# Design review of an antibody Fv against a DnaJ domain-containing protein

The binder covers a mostly helical surface of a DnaJ domain-containing protein from an unclassified Endozoicomonas, where basic, hydrophobic and acidic side chains lie beside a loop histidine. All structures and changes in binding described here are computed, and none has been checked by measurement.

Target sequence: MTHIAQLLERYNRLLIDPNLSDFKIQGIPGRDEFRKKYKKLVLRIHPDKAGKDKEELFKTIFPICEELMEKL

Starting design: VH: QVQLVESGGGSVQPGRSLRLSCEASGFNLSDYTMHWVRQPPGKGLEWVSSIGRGGGRTAYADSVKGRFTISRDNARNSLYLQMNSLRLEDTAFYYCAKLLLFDGDLDDDTVYWGQGTLVTVSS VL: QSVLTQPPSASGTPGQRVTISCSGSSSKIWFHDIYWYQQLPGTAPKLLIYRDDARASGVPDRFSGSRSGTSASLAISGLRSEDEADYYCAAEYFGPYARYVFGTGTKVTVL

In silico complex, binder last:
Amino acid sequence: MTHIAQLLERYNRLLIDPNLSDFKIQGIPGRDEFRKKYKKLVLRIHPDKAGKDKEELFKTIFPICEELMEKL
Amino acid sequence: QVQLVESGGGSVQPGRSLRLSCEASGFNLSDYTMHWVRQPPGKGLEWVSSIGRGGGRTAYADSVKGRFTISRDNARNSLYLQMNSLRLEDTAFYYCAKLLLFDGDLDDDTVYWGQGTLVTVSS
Amino acid sequence: QSVLTQPPSASGTPGQRVTISCSGSSSKIWFHDIYWYQQLPGTAPKLLIYRDDARASGVPDRFSGSRSGTSASLAISGLRSEDEADYYCAAEYFGPYARYVFGTGTKVTVL
């Protein structure tokens, strides 16, 4: 519980861009809920999908997302 | 009609180099991440490399990293694989492919494979 | 690097249902959509199933895909002699390093 909450806090903190605020997560999501949100976020930030503007965000947030998927 | 045509395969000794080419027709390579996939004769499929639409996001299987270089020339609608320091275990059919991307709003649900070109590494 | 494991072989008689499993390490298979390919001898692979359970254009409805927990399955109902082929699951690993992973492959034999 504490570890998942810490990961979610780090995840939310990285979503500084107001255009990405809808991807912030309140509470502890279900695994399927998180998977759906992550897939949509990736379309907005992965350089192969959205260009280079969000590349550093993607590299930083991805390990957190990967660990969340493993823990949820 | 969509087509991917590989060329440049052949027989070489270990330590030598080959360059594979793949020409696309019927669609624009510039719109897609492209892949090289190989298959040793009688064995399973192995992903080798990918390159993003702008040419900047390359990825390689651990078994080829440092030896192979993927590149693209969108103006020629072509994909390339430079294979250096070839080893016996690189012997395979090499396919050029456009594979489905992760689901999303830019959806294209088509997959294209070339016919494959054989690379044989033997002493 | 992630590995997608399949049984090396499966078999059935005409009309039977054959199921091929595909499993990955841990929970990571949950992130990624699973694809299924058929490879007839001497040909390039052909897409059967994408996004876990959607049939590609022209694929008969006797082919179906599903996902359960940390595994996925391809089912072939009403098995026919022309279904004798190699079958691969695959996943697109959608991280900072775009990667594609193929399963170990299953040879289906029609008896």
């Amino acid at each position: 519980m504490t570890h998942i909450a810490q990961l979610l806090e780090r995840y939310n903190r990285l979503l500084i861009d107001p255009n990405l605020s809808d991807f912030k997560i309140q509470g502890i999501p279900g695994r399927d809920e998180f998977r759906k949100k992550y897939k949509k976020l990736v379309l907005r930030i992965h350089p192969d999908k959205a260009g280079k503007d969000k590349e550093e965000l993607f590299k930083t947030i991805f390990p957190i997302c990967e660990e969340l998927m493993e823990k949820l | 009609q969509v087509q991917l045509v590989e060329s440049g395969g052949g027989s070489v000794q270990p330590g030598r180099s080959l360059r594979l080419s793949c020409e696309a027709s019927g669609f624009n390579l510039s719109d897609y991440t492209m892949h090289w996939v190989r298959q040793p004769p009688g064995k399973g499929l192995e992903w080798v490399s990918s390159i993003g639409r702008g040419g900047g996001r390359t990825a390689y299987a651990d078994s080829v990293k440092g030896r192979f270089t993927i590149s693209r020339d969108n103006a020629r609608n072509s994909l390339y694989l430079q294979m250096n320091s070839l080893r016996l275990e690189d012997t395979a059919f090499y396919y050029c492919a456009k594979l489905l991307l992760f689901d999303g709003d830019l959806d294209d649900d088509t997959v294209y494979w070339g016919q494959g070109t054989l690379v044989t590494v033997s002493s | 690097q992630s590995v997608l494991t399949q049984p090396p072989s499966a078999s059935g008689t005409p009309g039977q249902r054959v199921t091929i499993s595909c499993s990955g390490s841990s929970s990571k298979i949950w992130f990624h959509d699973i694809y299924w390919y058929q490879q007839l001898p001497g040909t390039a692979p052909k897409l059967l199933i994408y996004r876990d359970d959607a049939r590609a254009s022209g694929v008969p409805d006797r082919f179906s895909g599903s996902r359960s927990g940390t595994s996925a399955s391809l089912a072939i109902s009403g098995l026919r002699s022309e279904d004798e082929a190699d079958y691969y699951c695959a996943a697109e690993y959608f991280g900072p390093y775009a990667r594609y992973v193929f399963g170990t492959g299953t040879k289906v034999t029609v008896l």

HC and LC denote the binder's heavy and light chains, numbered sequentially along each chain shown. Initially, CDR-H2 meets target P47, D48 and E55, while the LC loops spread from target R31 to E70. Each variant is compared with the parent sequence, the best design up to that point.

1. HC R57Y comes with LC P96A. The CDR-H2 arginine rests on target P47 and D48 and pairs with E55, close to the like-charged K59; the CDR-L3 proline lies against target F58 and F62. On a quick pass, the variant seems neutral for predicted binding, and the parent stays. The tyrosine hydrogen-bonds to target E55, while the alanine only grazes the phenylalanines and LC G95 loses its bond to target H46. Relief of charge repulsion may offset those losses.

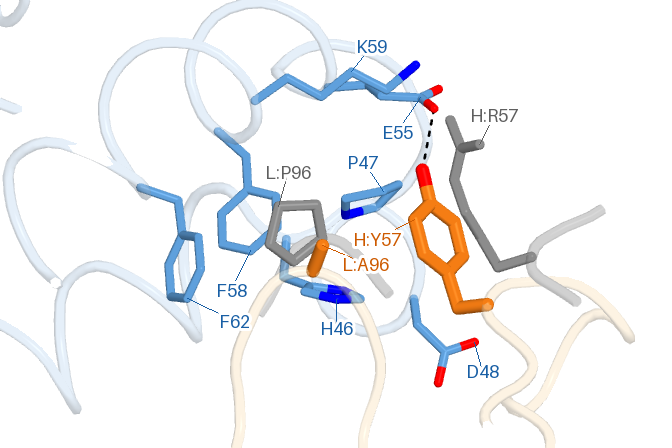
HC R57Y and LC P96A near target P47, E55, F58 and F62, with old side chains gray, new ones orange and target residues blue. The close-ups each come from a single predicted structure, whose polar contacts are dashed; the text counts only contacts that most of the models share.

2. HC G52E/LC W30F changes a CDR-H2 glycine that skims target D48 and a CDR-L1 tryptophan that leans on target R31 and bonds through its backbone to R35. In silico, this should not alter affinity appreciably, so neither mutation is kept. The glutamate packs against target D48 despite their shared charge. The phenylalanine gives up target R31 but retains the backbone bond, which may matter more than ring size.

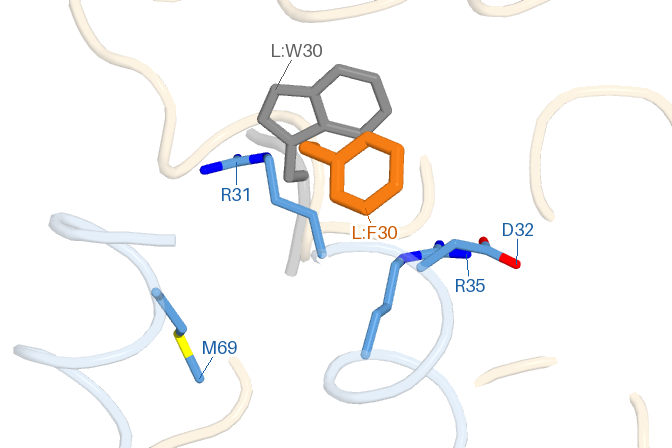
LC W30F with target R31, D32, R35 and M69.

3. HC G52P/LC F94Y alters the same glycine beside target D48 and a CDR-L3 phenylalanine whose backbone bonds to target Y38. For this binder, the pair is predicted to be about neutral, leaving the parent unchanged. The proline settles against target D48 and the tyrosine adds contact with target K39, but this extra packing apparently buys little.

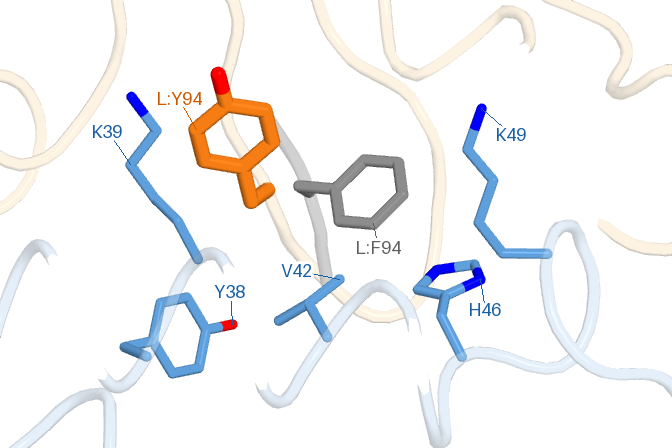
LC F94Y with target Y38, K39 and V42.

4. HC D109S/LC F31M replaces a CDR-H3 aspartate with no lasting target contact and a CDR-L1 phenylalanine set among target F34, Y38, C65, E66 and M69. Carrying both, the binder forms a stronger predicted interaction and becomes the parent sequence. The methionine trades target F34 for F62, and LC Y93 also reaches F62, although LC K28 loses its salt bridge to target E66. A flexible chain may fit this largely hydrophobic patch better than a rigid ring, but the serine, still out of contact, could contribute too.

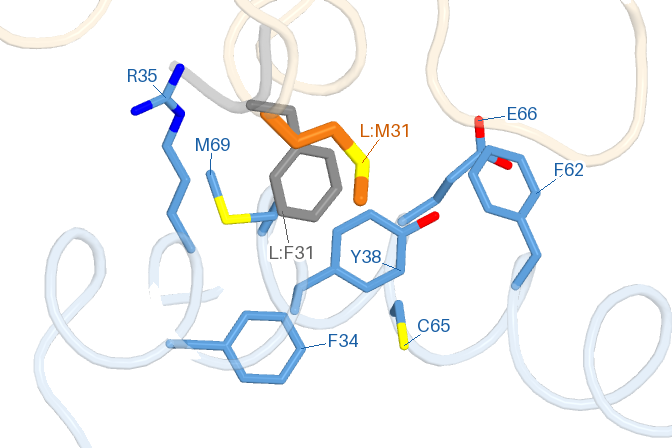
LC F31M among target F34, Y38, F62, C65, E66 and M69.

5. Consider HC L100D/LC W30L. The CDR-H3 leucine has no steady partner, and the tryptophan now holds only its backbone bond to target R35. Predicted affinity is lowered, and the variant is dropped. The new leucine touches target R31 and M69 and the aspartate brushes K49, but HC T33 and HC R53 both let go of target D48. The added acid may unsettle the loops around that aspartate.

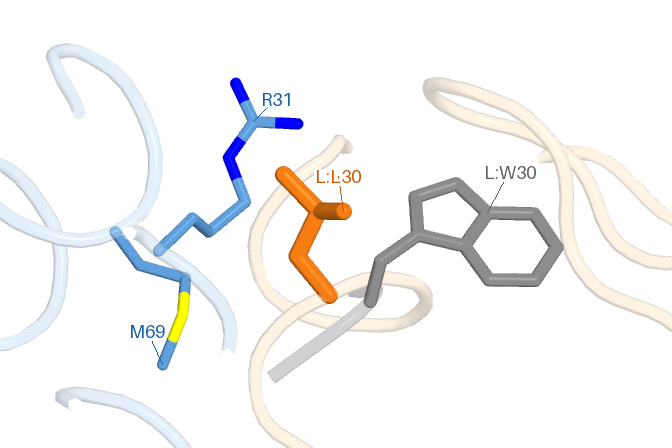
LC W30L beside target R31 and M69.

6. The binder is altered by HC T33N/LC F94L, at a CDR-H1 threonine hydrogen-bonded to target D48 and the phenylalanine now resting on target K39. Its modelled grip is tightened, and both mutations enter the parent sequence. The asparagine keeps the D48 bond, while the leucine stays on K39 and bonds through its backbone to target Y38. HC R53 gains a salt bridge to target D48, and LC H32 replaces LC Y93 against target F62. Better charge pairing is a plausible cause, though neither mutation is isolated.

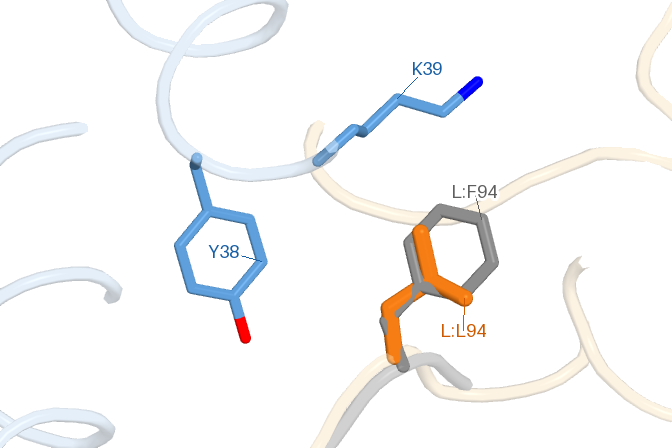
LC F94L beside target Y38 and K39.

7. HC G104V/LC K28P changes a CDR-H3 glycine at the fringe of target K49 and a CDR-L1 lysine lying on target E66. At a first look, predicted binding suffers badly, and the parent is retained. Both replacements keep those contacts, yet HC R53 loses its packing and salt bridge with target D48. Valine and proline each restrict the backbone, so either could distort its loop; the proline also removes a positive charge from an acidic neighborhood.

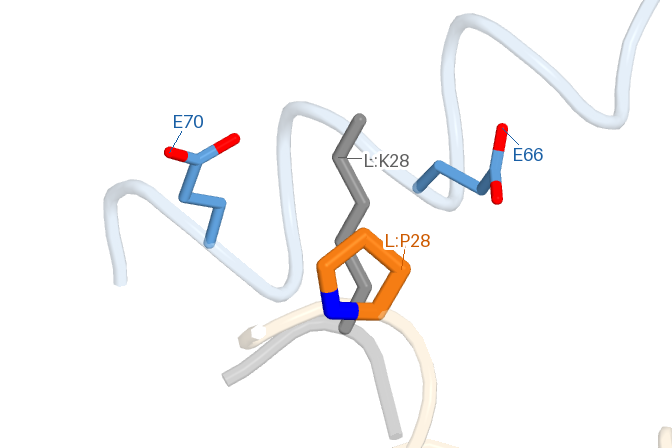
LC K28P beside target E66 and E70.

8. HC G56E/LC E92K changes one residue in CDR-H2 and one in CDR-L3, neither in steady contact with the target. In silico, the pair should raise affinity, and it is carried forward into the parent sequence. Neither new side chain finds a stable partner, and LC Y97 loosens from target K59. The contacts do not explain the gain.

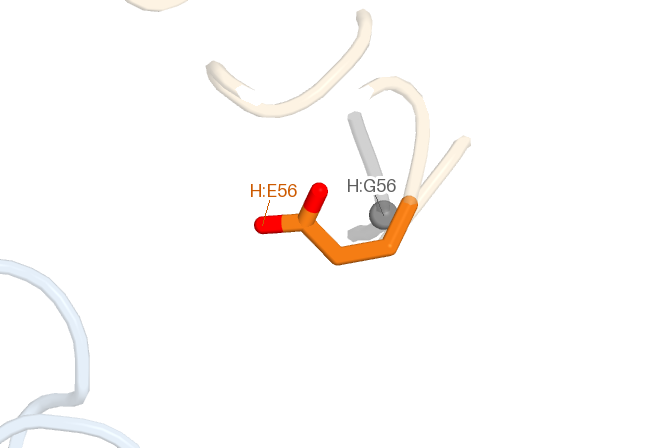
HC G56E, with no target residue close enough to be drawn.

9. HC R53H/LC Y97P replaces the arginine that packs and pairs with target D48 and a CDR-L3 tyrosine that just reaches target K59. For this binder, the change hinders predicted binding and is not adopted. The histidine, shorter and mostly uncharged, only skims D48, and the proline has no stable contact. LC L94 also leaves target Y38 and K39, so either the lost ion pair or a shifted CDR-L3 could be responsible.

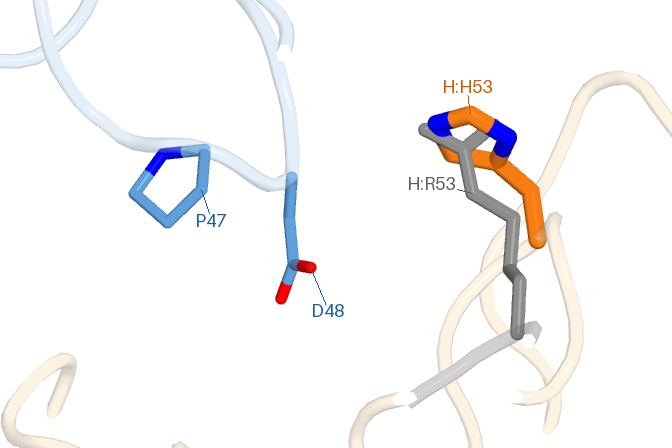
HC R53H near target P47 and D48.

10. LC W30L/Y97P combines mutations at the tryptophan whose backbone binds target R35 and the tyrosine near target K59. With these, the computed interaction is far weaker than that of the parent, which stays. The leucine keeps the backbone bond and adds target R31, but LC L94 again loses target Y38 and K39, and HC R53 loses its salt bridge. The repeated CDR-L3 disturbance suggests that proline at LC 97 reshapes the loop.

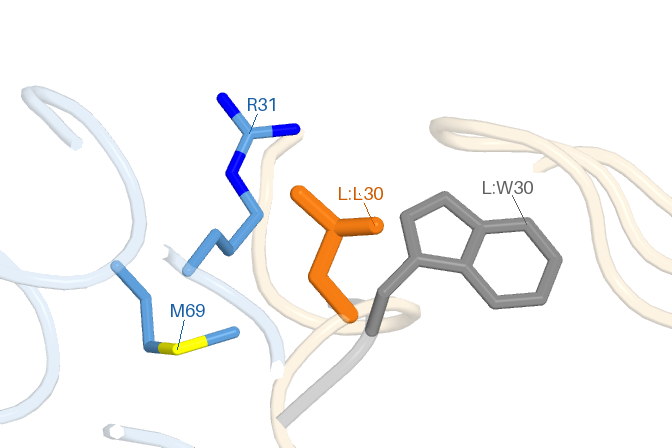
LC W30L near target R31 and M69.

11. Take HC R57Y/LC G95R. The arginine now rests on target P47 and pairs with D48, while the CDR-L3 glycine backbone bonds to target H46. Predicted affinity is lowered sharply, and the variant is set aside. The tyrosine hydrogen-bonds to D48, but both salt bridges to it vanish. The new arginine pairs with target E66 in place of the H46 bond, and LC M31 and H32 leave target F62. A bulky residue at LC 95 probably forces a different fit.

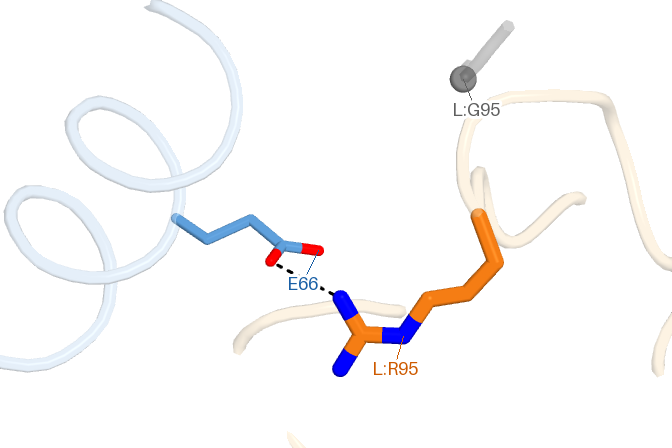
LC G95R near target E66, with the old binder laid onto the new pose.

12. The mutations HC F102L/LC Y97P affect a CDR-H3 ring lying across target V42, L43, H46 and K49, and the tyrosine at the edge of target K59. The modelled grip is loosened, so the parent stands. The smaller leucine misses V42, and although LC K92 pairs with target D48, HC R53 no longer does. LC L94 again loses target Y38 and K39, so the proline may account for much of the decline.

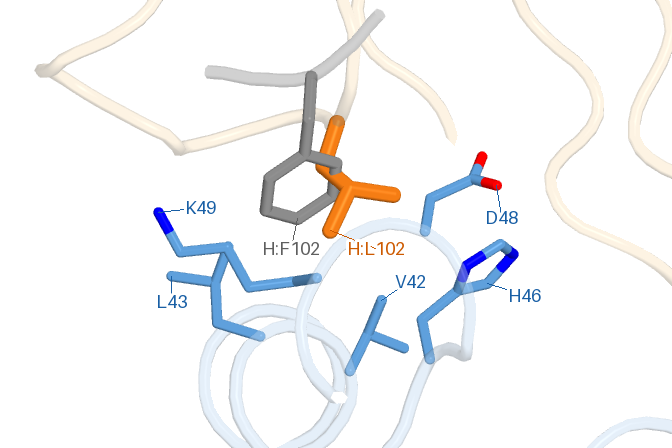
HC F102L with target V42, L43, H46, D48 and K49.

13. HC R57Y/F102L changes the arginine on target P47 and D48 together with that same ring. On a quick reading, it seems to hurt predicted binding and is not kept. Here the leucine reaches all four of the ring's partners, but the tyrosine offers target D48 only a hydrogen bond, and HC R53 loses its salt bridge too. R57Y was part of a neutral variant when the arginine paired with target E55, which suggests that its cost depends on the partner.

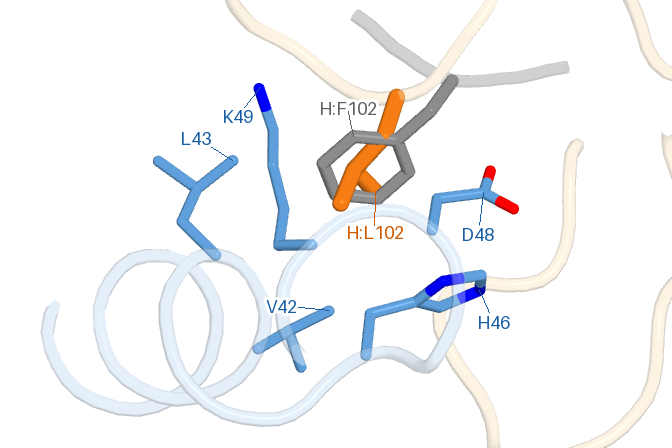
HC F102L against target V42, L43, H46 and K49.

14. HC F102S/LC L94H puts polar residues in place of the ring on target V42, L43, H46 and K49 and the leucine on target K39. In silico, this should lower affinity greatly, and the parent is kept. The serine abandons the whole patch and merely brushes target D48. The histidine preserves the backbone bond to target Y38 but leaves K39. Lost nonpolar packing is the likely cause.

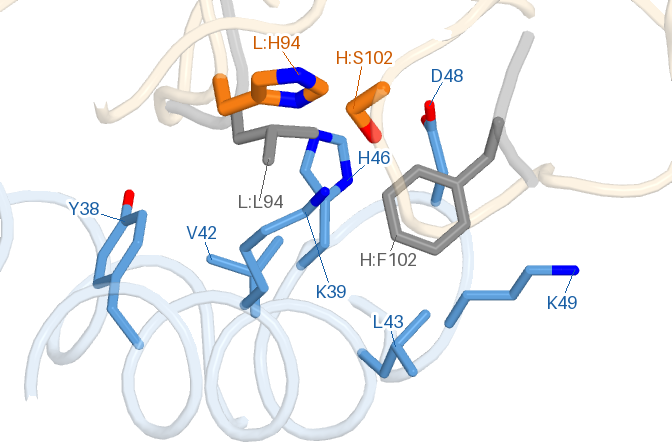
HC F102S and LC L94H with target Y38, K39, V42, L43, H46, D48 and K49.

15. HC R53I/R57K replaces both arginines paired with target D48, the second of which also covers target P47. For this binder, the change severely hinders predicted binding and is discarded. The isoleucine scarcely reaches D48, and the lysine pairs with target E55 instead. Positive charge nearby seems a poor substitute for guanidinium groups that meet the D48 carboxylate directly.

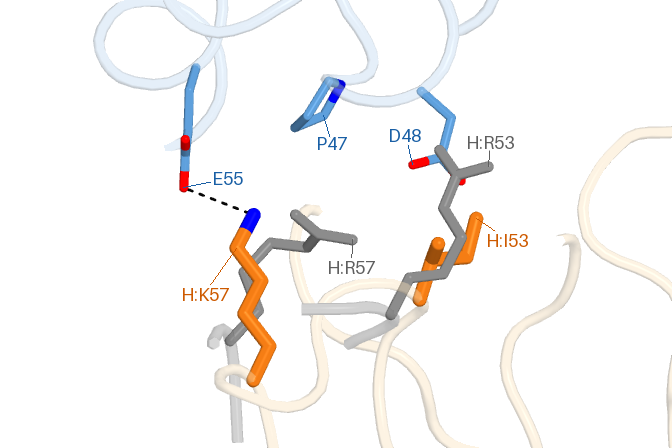
HC R53I/R57K near target P47, D48 and E55.

The best design overall is variant 8, which carries HC T33N/G56E/D109S and LC F31M/E92K/F94L. It is predicted to bind far better than the starting design, with moderate confidence in the modelled interface.

Final design: VH: QVQLVESGGGSVQPGRSLRLSCEASGFNLSDYNMHWVRQPPGKGLEWVSSIGRGGERTAYADSVKGRFTISRDNARNSLYLQMNSLRLEDTAFYYCAKLLLFDGDLDDSTVYWGQGTLVTVSS VL: QSVLTQPPSASGTPGQRVTISCSGSSSKIWMHDIYWYQQLPGTAPKLLIYRDDARASGVPDRFSGSRSGTSASLAISGLRSEDEADYYCAAKYLGPYARYVFGTGTKVTVL

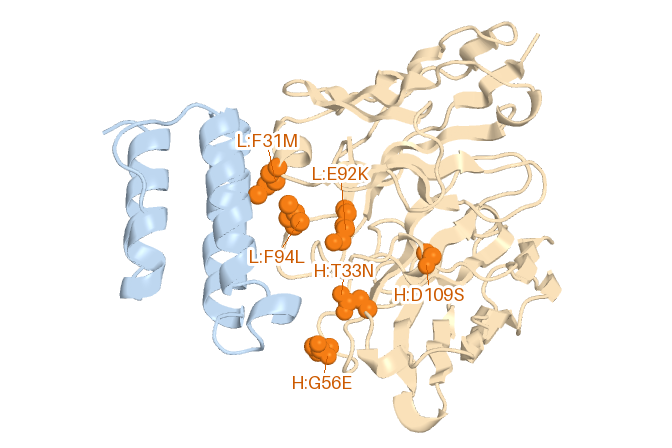
The whole final complex, with the target pale blue, the binder pale orange and side chains that differ from the start as orange spheres.

The predictions favor surrounding target D48 with arginines at HC 53 and 57 and a hydrogen-bonding residue such as asparagine at HC 33. They also favor nonpolar cover: phenylalanine at HC 102 over target V42, L43 and H46, methionine at LC 31 against target Y38, F62, C65 and M69, and leucine at LC 94 on target K39. Throughout the adopted designs, LC D33 and D52 supply acidic partners for target R35, with D33 also pairing with K39, and LC P96 covers target F58 and F62; the two acids are not tested by mutation.

The models argue against removing the arginines around target D48, putting a small polar residue at HC 102, enlarging LC G95, or introducing proline at LC 97. HC L100D, HC G104V, LC K28P and LC W30L likewise appear only in variants with weaker predicted binding. Because every mutation comes with a partner, these preferences remain inferences from pairs.